Nanobody edits against 6-carboxy-5,6,7,8-tetrahydropterin synthase

An aspartate on a loop, set between a glutamate and a leucine, marks this site on bacterial 6-carboxy-5,6,7,8-tetrahydropterin synthase. The neighbouring helices add more acids and a patch of small hydrophobic side chains. All structures and outcomes described here come from computation, not measurement.

Target sequence: MKLAKTYNFDAAHKLPDHESVHGHSYEVEIMLESHESGDYVVPMDEMDEVVKAAIAQVNNIYLNSIMKMPTMENIARWFWRELEDLPLVQITILRPSLKMRCIYDGKEKAPQ

Starting nanobody: EVQLVESGGGLVQAGGSLRLSCVASGIDVSKRGLAWYRQPPGNERDWVATIIGDITAYADSVKGRFTVSRDNAKNTLYLQMNSLEPEDTATYYCWDYRSRIWGQGTLVTVSS

Numbering is sequential along each chain and follows no antibody scheme. At the start, that aspartate, target D85, makes a hydrogen bond with the backbone of binder G33 and a salt bridge with binder R98. Binder Y37 and Y97 hydrogen-bond to target E46, while the framework's W47 and the CDR2 loop lie along the target helix carrying E49, V50, A53 and A54.

The first variant, R32Y in CDR1, ranks worse than the starting design. The arginine only grazes target D85, yet with tyrosine the binder cannot be placed confidently. Losing a positive charge near an acidic surface may contribute, but so light a contact explains little.

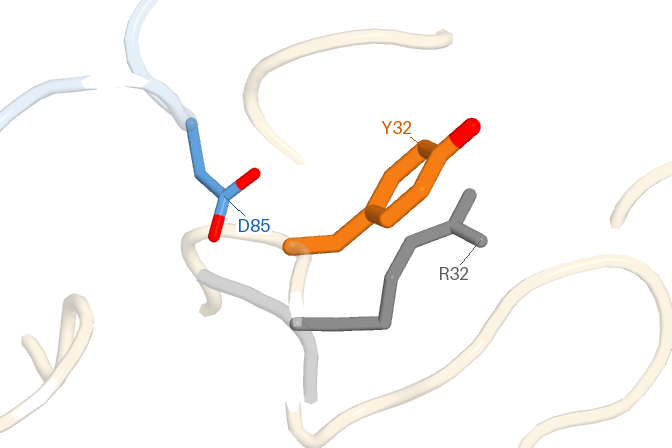
R32Y beside target D85, with the old side chain in gray, the new one in orange and the target in blue. These views use one predicted model apiece and draw its polar contacts as dashes; only those that persist from model to model count as bonds in the text.

Next door, K31E is predicted to be damaging. The lysine also just brushes target D85, and the variant has no reliable binding pose. An added carboxylate is plausibly repelled by the target's acids.

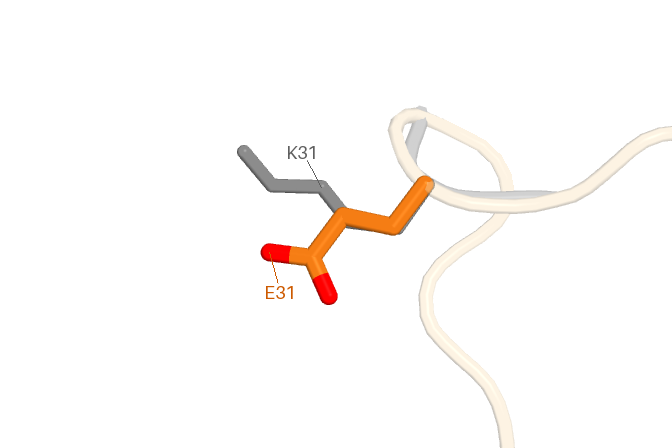
K31E, with no target residue near enough to draw.

Y97R in CDR3 ranks worse. The tyrosine hydrogen-bonds to target E46 and lies against E46, D85 and L86, whereas arginine leaves the complex uncertain. A complementary charge apparently does not replace the ring's broad packing surface.

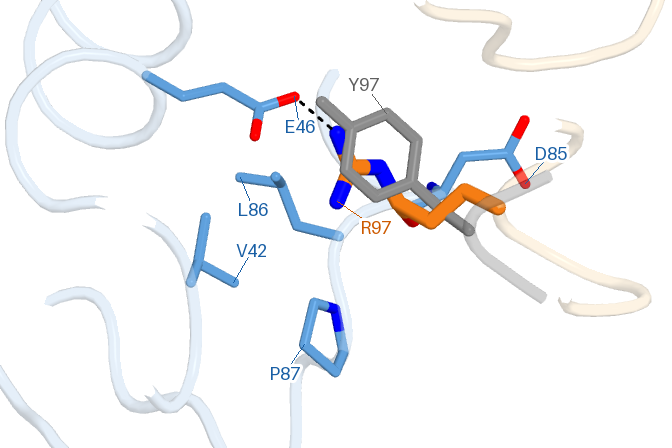
Y97R among target V42, E46, D85, L86 and P87.

G33E, I52T and T56R together are predicted to be damaging, and no dependable pose emerges. Originally, G33 bonds through its backbone to target D85, I52 rests on target L86, and T56 skims target A53. An acid beside D85 or less hydrophobic cover for L86 could be responsible, but the effects cannot be separated.

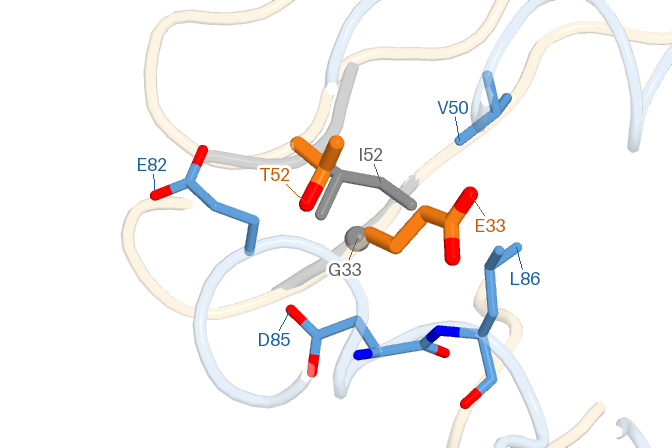
G33E and I52T laid onto the earlier pose, with target V50, E82, D85 and L86.

T56L in CDR2 is predicted to be tolerated. Leucine makes the same marginal contact with target A53 as threonine, and binder I55 gains packing against target V50 without a clear change in rank. The starting design remains the best design so far.

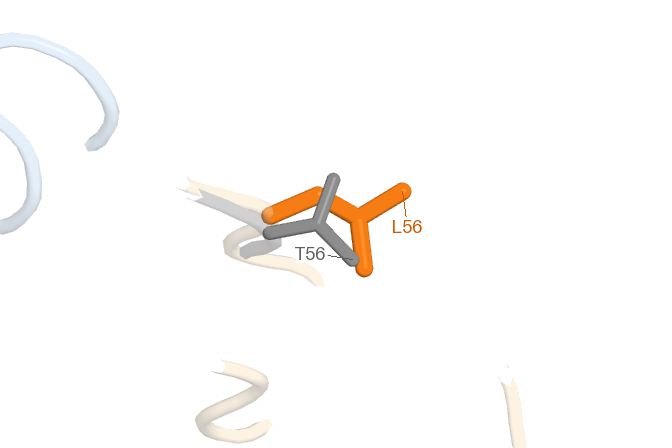
T56L, with no target residue within drawing distance.

With I55S, the design ranks worse. Isoleucine covers target A53 and A54, and the serine variant finds no convincing placement. Serine probably offers too little nonpolar surface for this face of the helix.

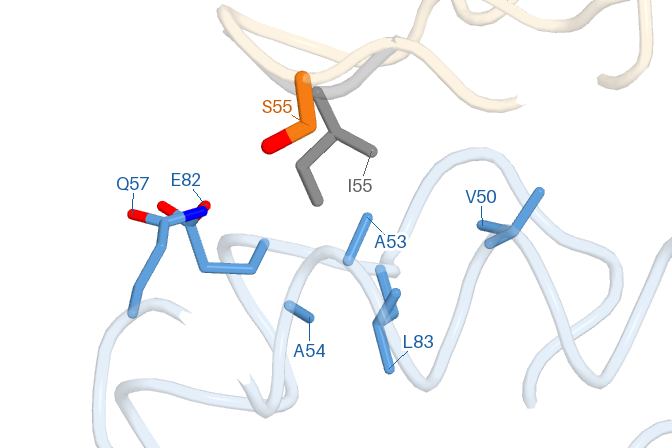
I55S laid onto the earlier pose, near target V50, A53, A54 and E82.

G53N is predicted to be advantageous and is carried forward. Glycine has no lasting target contact, while asparagine hydrogen-bonds to the backbone of target R81 and E82, likely anchoring CDR2 to a second helix. Binder I55 now also rests against target E82, although binder D54 comes close to that same acid.

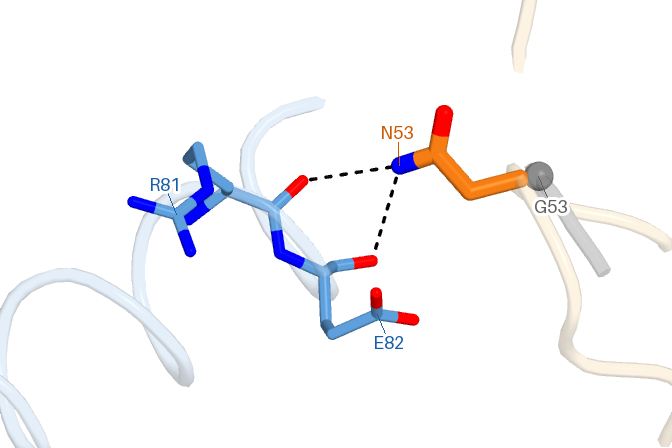
G53N with target R81 and E82.

Added to that design, T50V, I55L and Y58F rank far worse. Beforehand, T50 sits on target V50, I55 meets target A53, A54 and E82, and Y58 hardly reaches target E49. Afterwards the pose is unreliable. These conservative edits remove two hydroxyls and move a branch point, which suggests sensitivity to fine detail without singling out a cause.

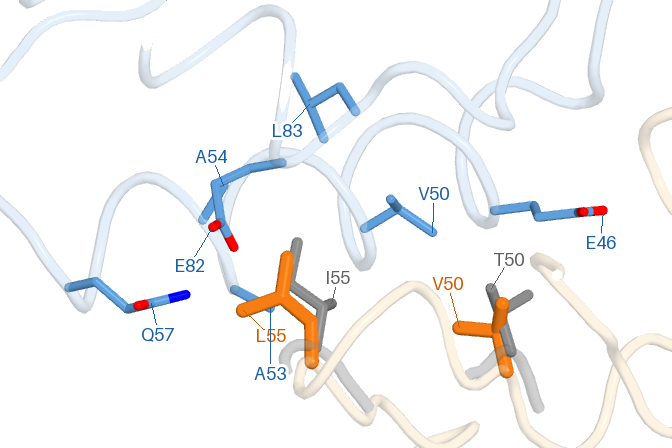
I55L and T50V, with target E46, V50, A53, A54 and E82.

The combination of D54T, I55T and T56I ranks far better and becomes the best design so far. Position 54 no longer holds a negative charge beside target E82. Both new threonines hydrogen-bond to target Q57 and E82, and both add backbone bonds to E82. T55 also packs against target V50, A53 and A54, as suits a side chain bearing both a methyl and a hydroxyl. I56 stays at the fringe of target A53, and binder Y97 loses its packing on target E46. Trading repulsion for hydrogen bonds is the likely benefit, though no edit is tested alone.

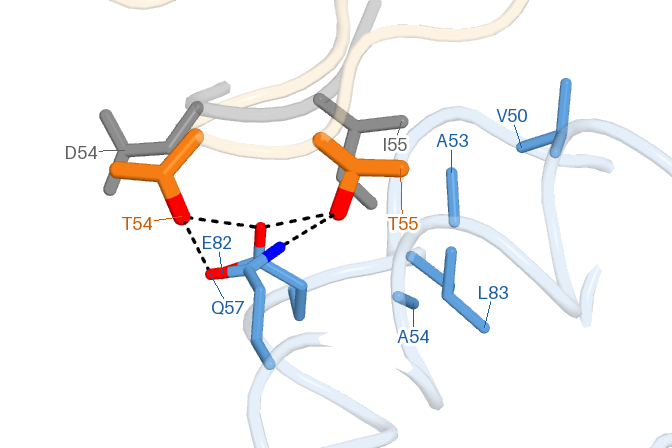
D54T and I55T, with target V50, A53, A54, Q57 and E82.

From there, Y58M, Y97R and R100K rank worse. R97 replaces the tyrosine's hydrogen bond to target E46 with a salt bridge and still lies on target D85 and L86. Position 58 remains barely in touch with target E49, and position 100 loses a faint contact with target E36. Binder W47 and T50 gain hydrogen bonds to target E46, and binder I52 reaches target L83. These contacts do not explain the decline, but it agrees with the result for Y97R alone.

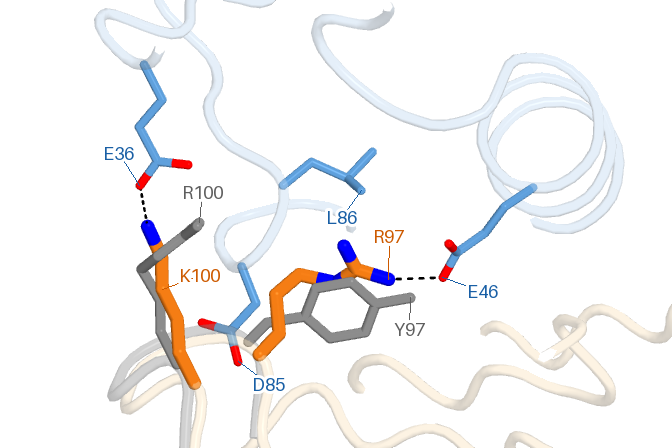
Y97R and R100K, with target E36, E46, D85 and L86.

R98K is predicted to be tolerated but is not kept. Arginine forms salt bridges with target E84 and D85, whereas lysine only grazes D85. Those bridges seem dispensable, at least while a positive charge stays nearby.

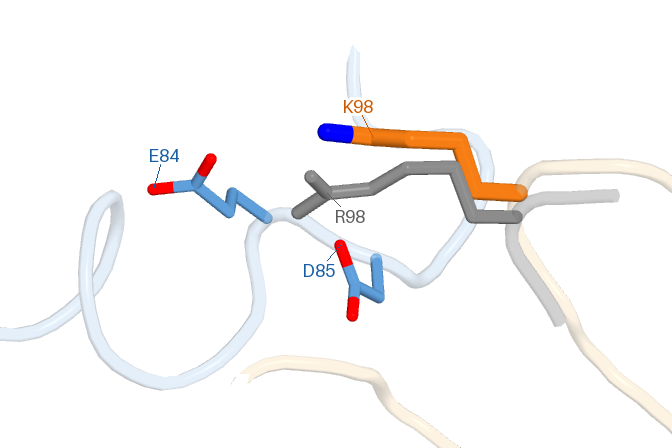
R98K beside target E84 and D85.

I56T, Y58F and Y97F leave the ranking about level and are not carried forward. Positions 56 and 58 remain peripheral. F97 gives up the hydrogen bond to target E46 but packs against E46, D85 and L86. Binder W47 and T50 pick up bonds to target E46, binder I52 meets target L83, and binder N53 loses its bond to the target E82 backbone. The ring at 97 appears to matter more than its hydroxyl, though the other shifts may compensate.

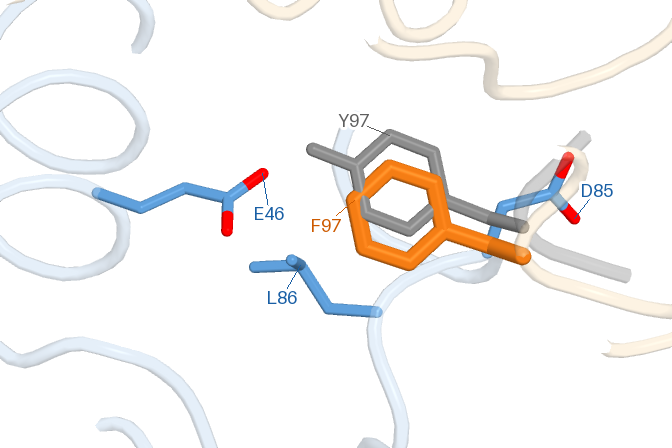
Y97F with target E46, D85 and L86.

I52R is predicted to be severely damaging. Isoleucine lies against target D85 and L86, and arginine yields no trustworthy pose. Despite the surrounding acids, this spot probably needs a compact hydrophobic side chain.

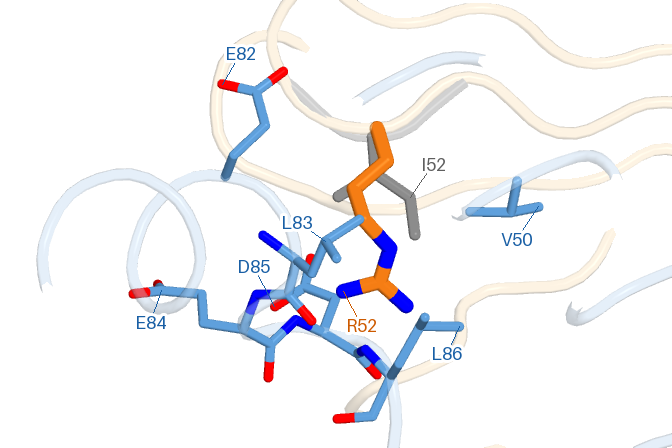
I52R laid onto the earlier pose, near target V50, E82, L83, D85 and L86.

T55F ranks far worse. Threonine fits against target V50, A53 and A54 while bonding to Q57 and E82, and with phenylalanine the binder has no settled placement. The ring cannot make the hydroxyl's bonds and is probably too large for the space.

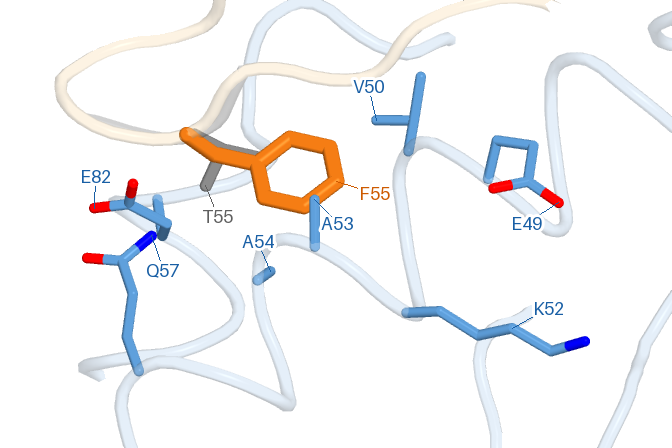
T55F laid onto the earlier pose, near target V50, A53, A54, Q57 and E82.

A variant carrying G33A, N53R and T54G is predicted to be strongly damaging, and its pose is uncertain. All three original residues make hydrogen bonds: G33 to target D85, N53 to the target backbone at R81 and E82, and T54 to target Q57 and E82. Disturbing any of them could account for the loss.

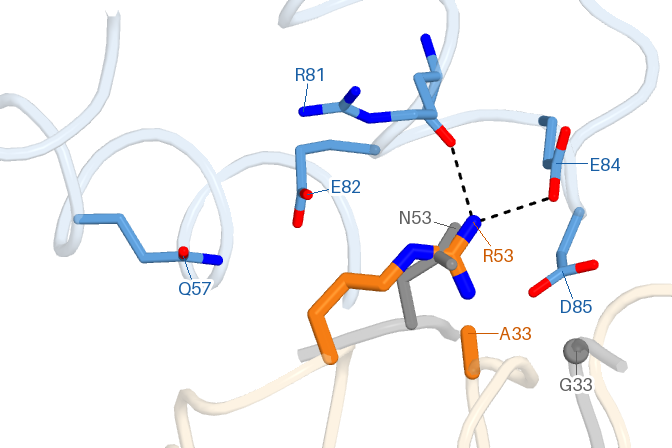
N53R and G33A, with target Q57, R81, E82, E84 and D85.

K31Y ranks better and joins the best design so far. Tyrosine, like lysine, only brushes target D85, and binder N53 loses its bond to the target E82 backbone, so the contacts do not explain the gain. The result does suggest that K31E suffers from the added acid more than from the missing lysine.

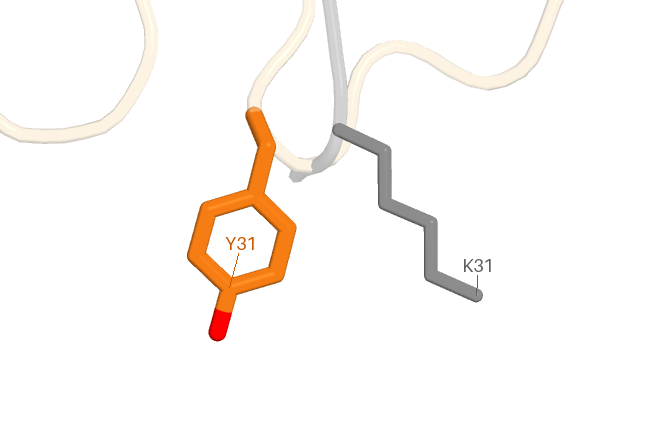
K31Y, with no target residue close enough to show.

G33P ranks far worse. Glycine's backbone hydrogen-bonds to target D85, and the proline variant cannot be positioned with confidence. Proline lacks an amide hydrogen and restricts the backbone, either of which could break that bond.

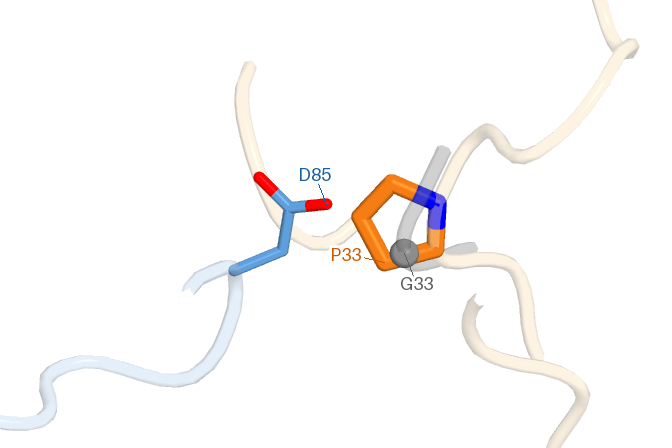
G33P beside target D85.

Together, R32A, A57L and R98T are predicted to be highly damaging and leave no reliable pose. Before the edits, R32 skims target D85, A57 sits against target E49 and V50, and R98 pairs with target E84 and D85. Leucine may crowd the helix, and removing two positive charges may also be costly.

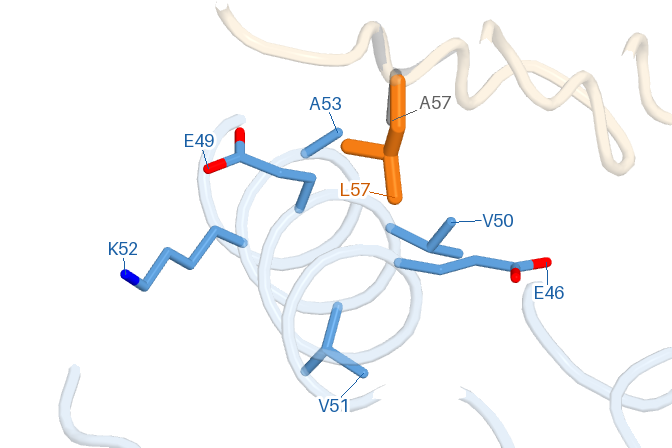
A57L laid onto the earlier pose, near target E46, E49, V50 and A53.

T54Y ranks about the same and is not adopted. Tyrosine keeps the backbone bond to target E82 but loses threonine's side-chain bonds to Q57 and E82, while binder N53 regains its bond to the target E82 backbone. Threonine's side-chain bonds at 54 therefore seem replaceable.

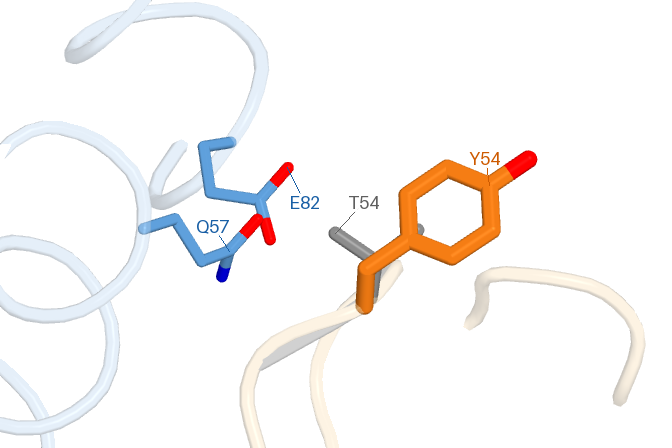
T54Y with target Q57 and E82.

The best design overall carries K31Y, G53N, D54T, I55T and T56I. It ranks far better than the start, and its interface is predicted with confidence.

Final nanobody: EVQLVESGGGLVQAGGSLRLSCVASGIDVSYRGLAWYRQPPGNERDWVATIINTTIAYADSVKGRFTVSRDNAKNTLYLQMNSLEPEDTATYYCWDYRSRIWGQGTLVTVSS

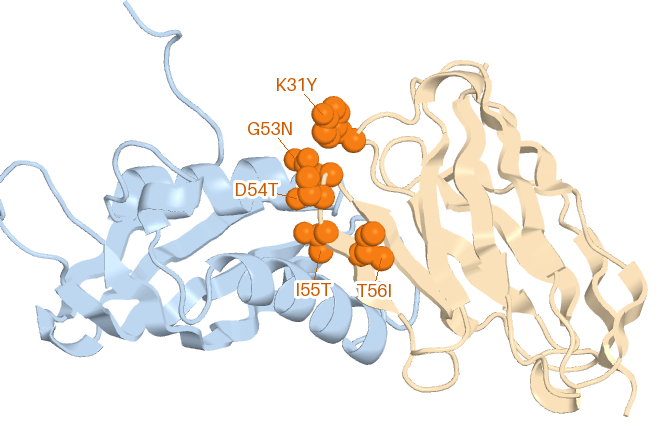
The final complex, with the target in pale blue, the binder in pale orange and the side chains that differ from the start as orange spheres.

The predictions favor a binder whose CDR2 meets target Q57, R81 and E82 with neutral hydrogen-bonding groups: asparagine at 53, threonine or tyrosine at 54, and at 55 a threonine that also packs on the target's V50, A53 and A54. Around these, they favor keeping binder T50 and the small A57 against the helix, the hydrophobic I52 on target L86, and G33 with its backbone bonded to target D85. Binder position 97 is best left aromatic, and either arginine or lysine serves at 98. Framework Y37, W47 and K63 contact target E46 or E49, though no edit tests them. At the binder's edge, position 56 is permissive and tyrosine is preferred at 31.

The predictions argue against glutamate at binder position 31, tyrosine at 32, proline at 33, and serine or a bulky ring at 55. Acidic as the target is, they also disfavor arginine in place of the binder's packing residues at 52 and 97.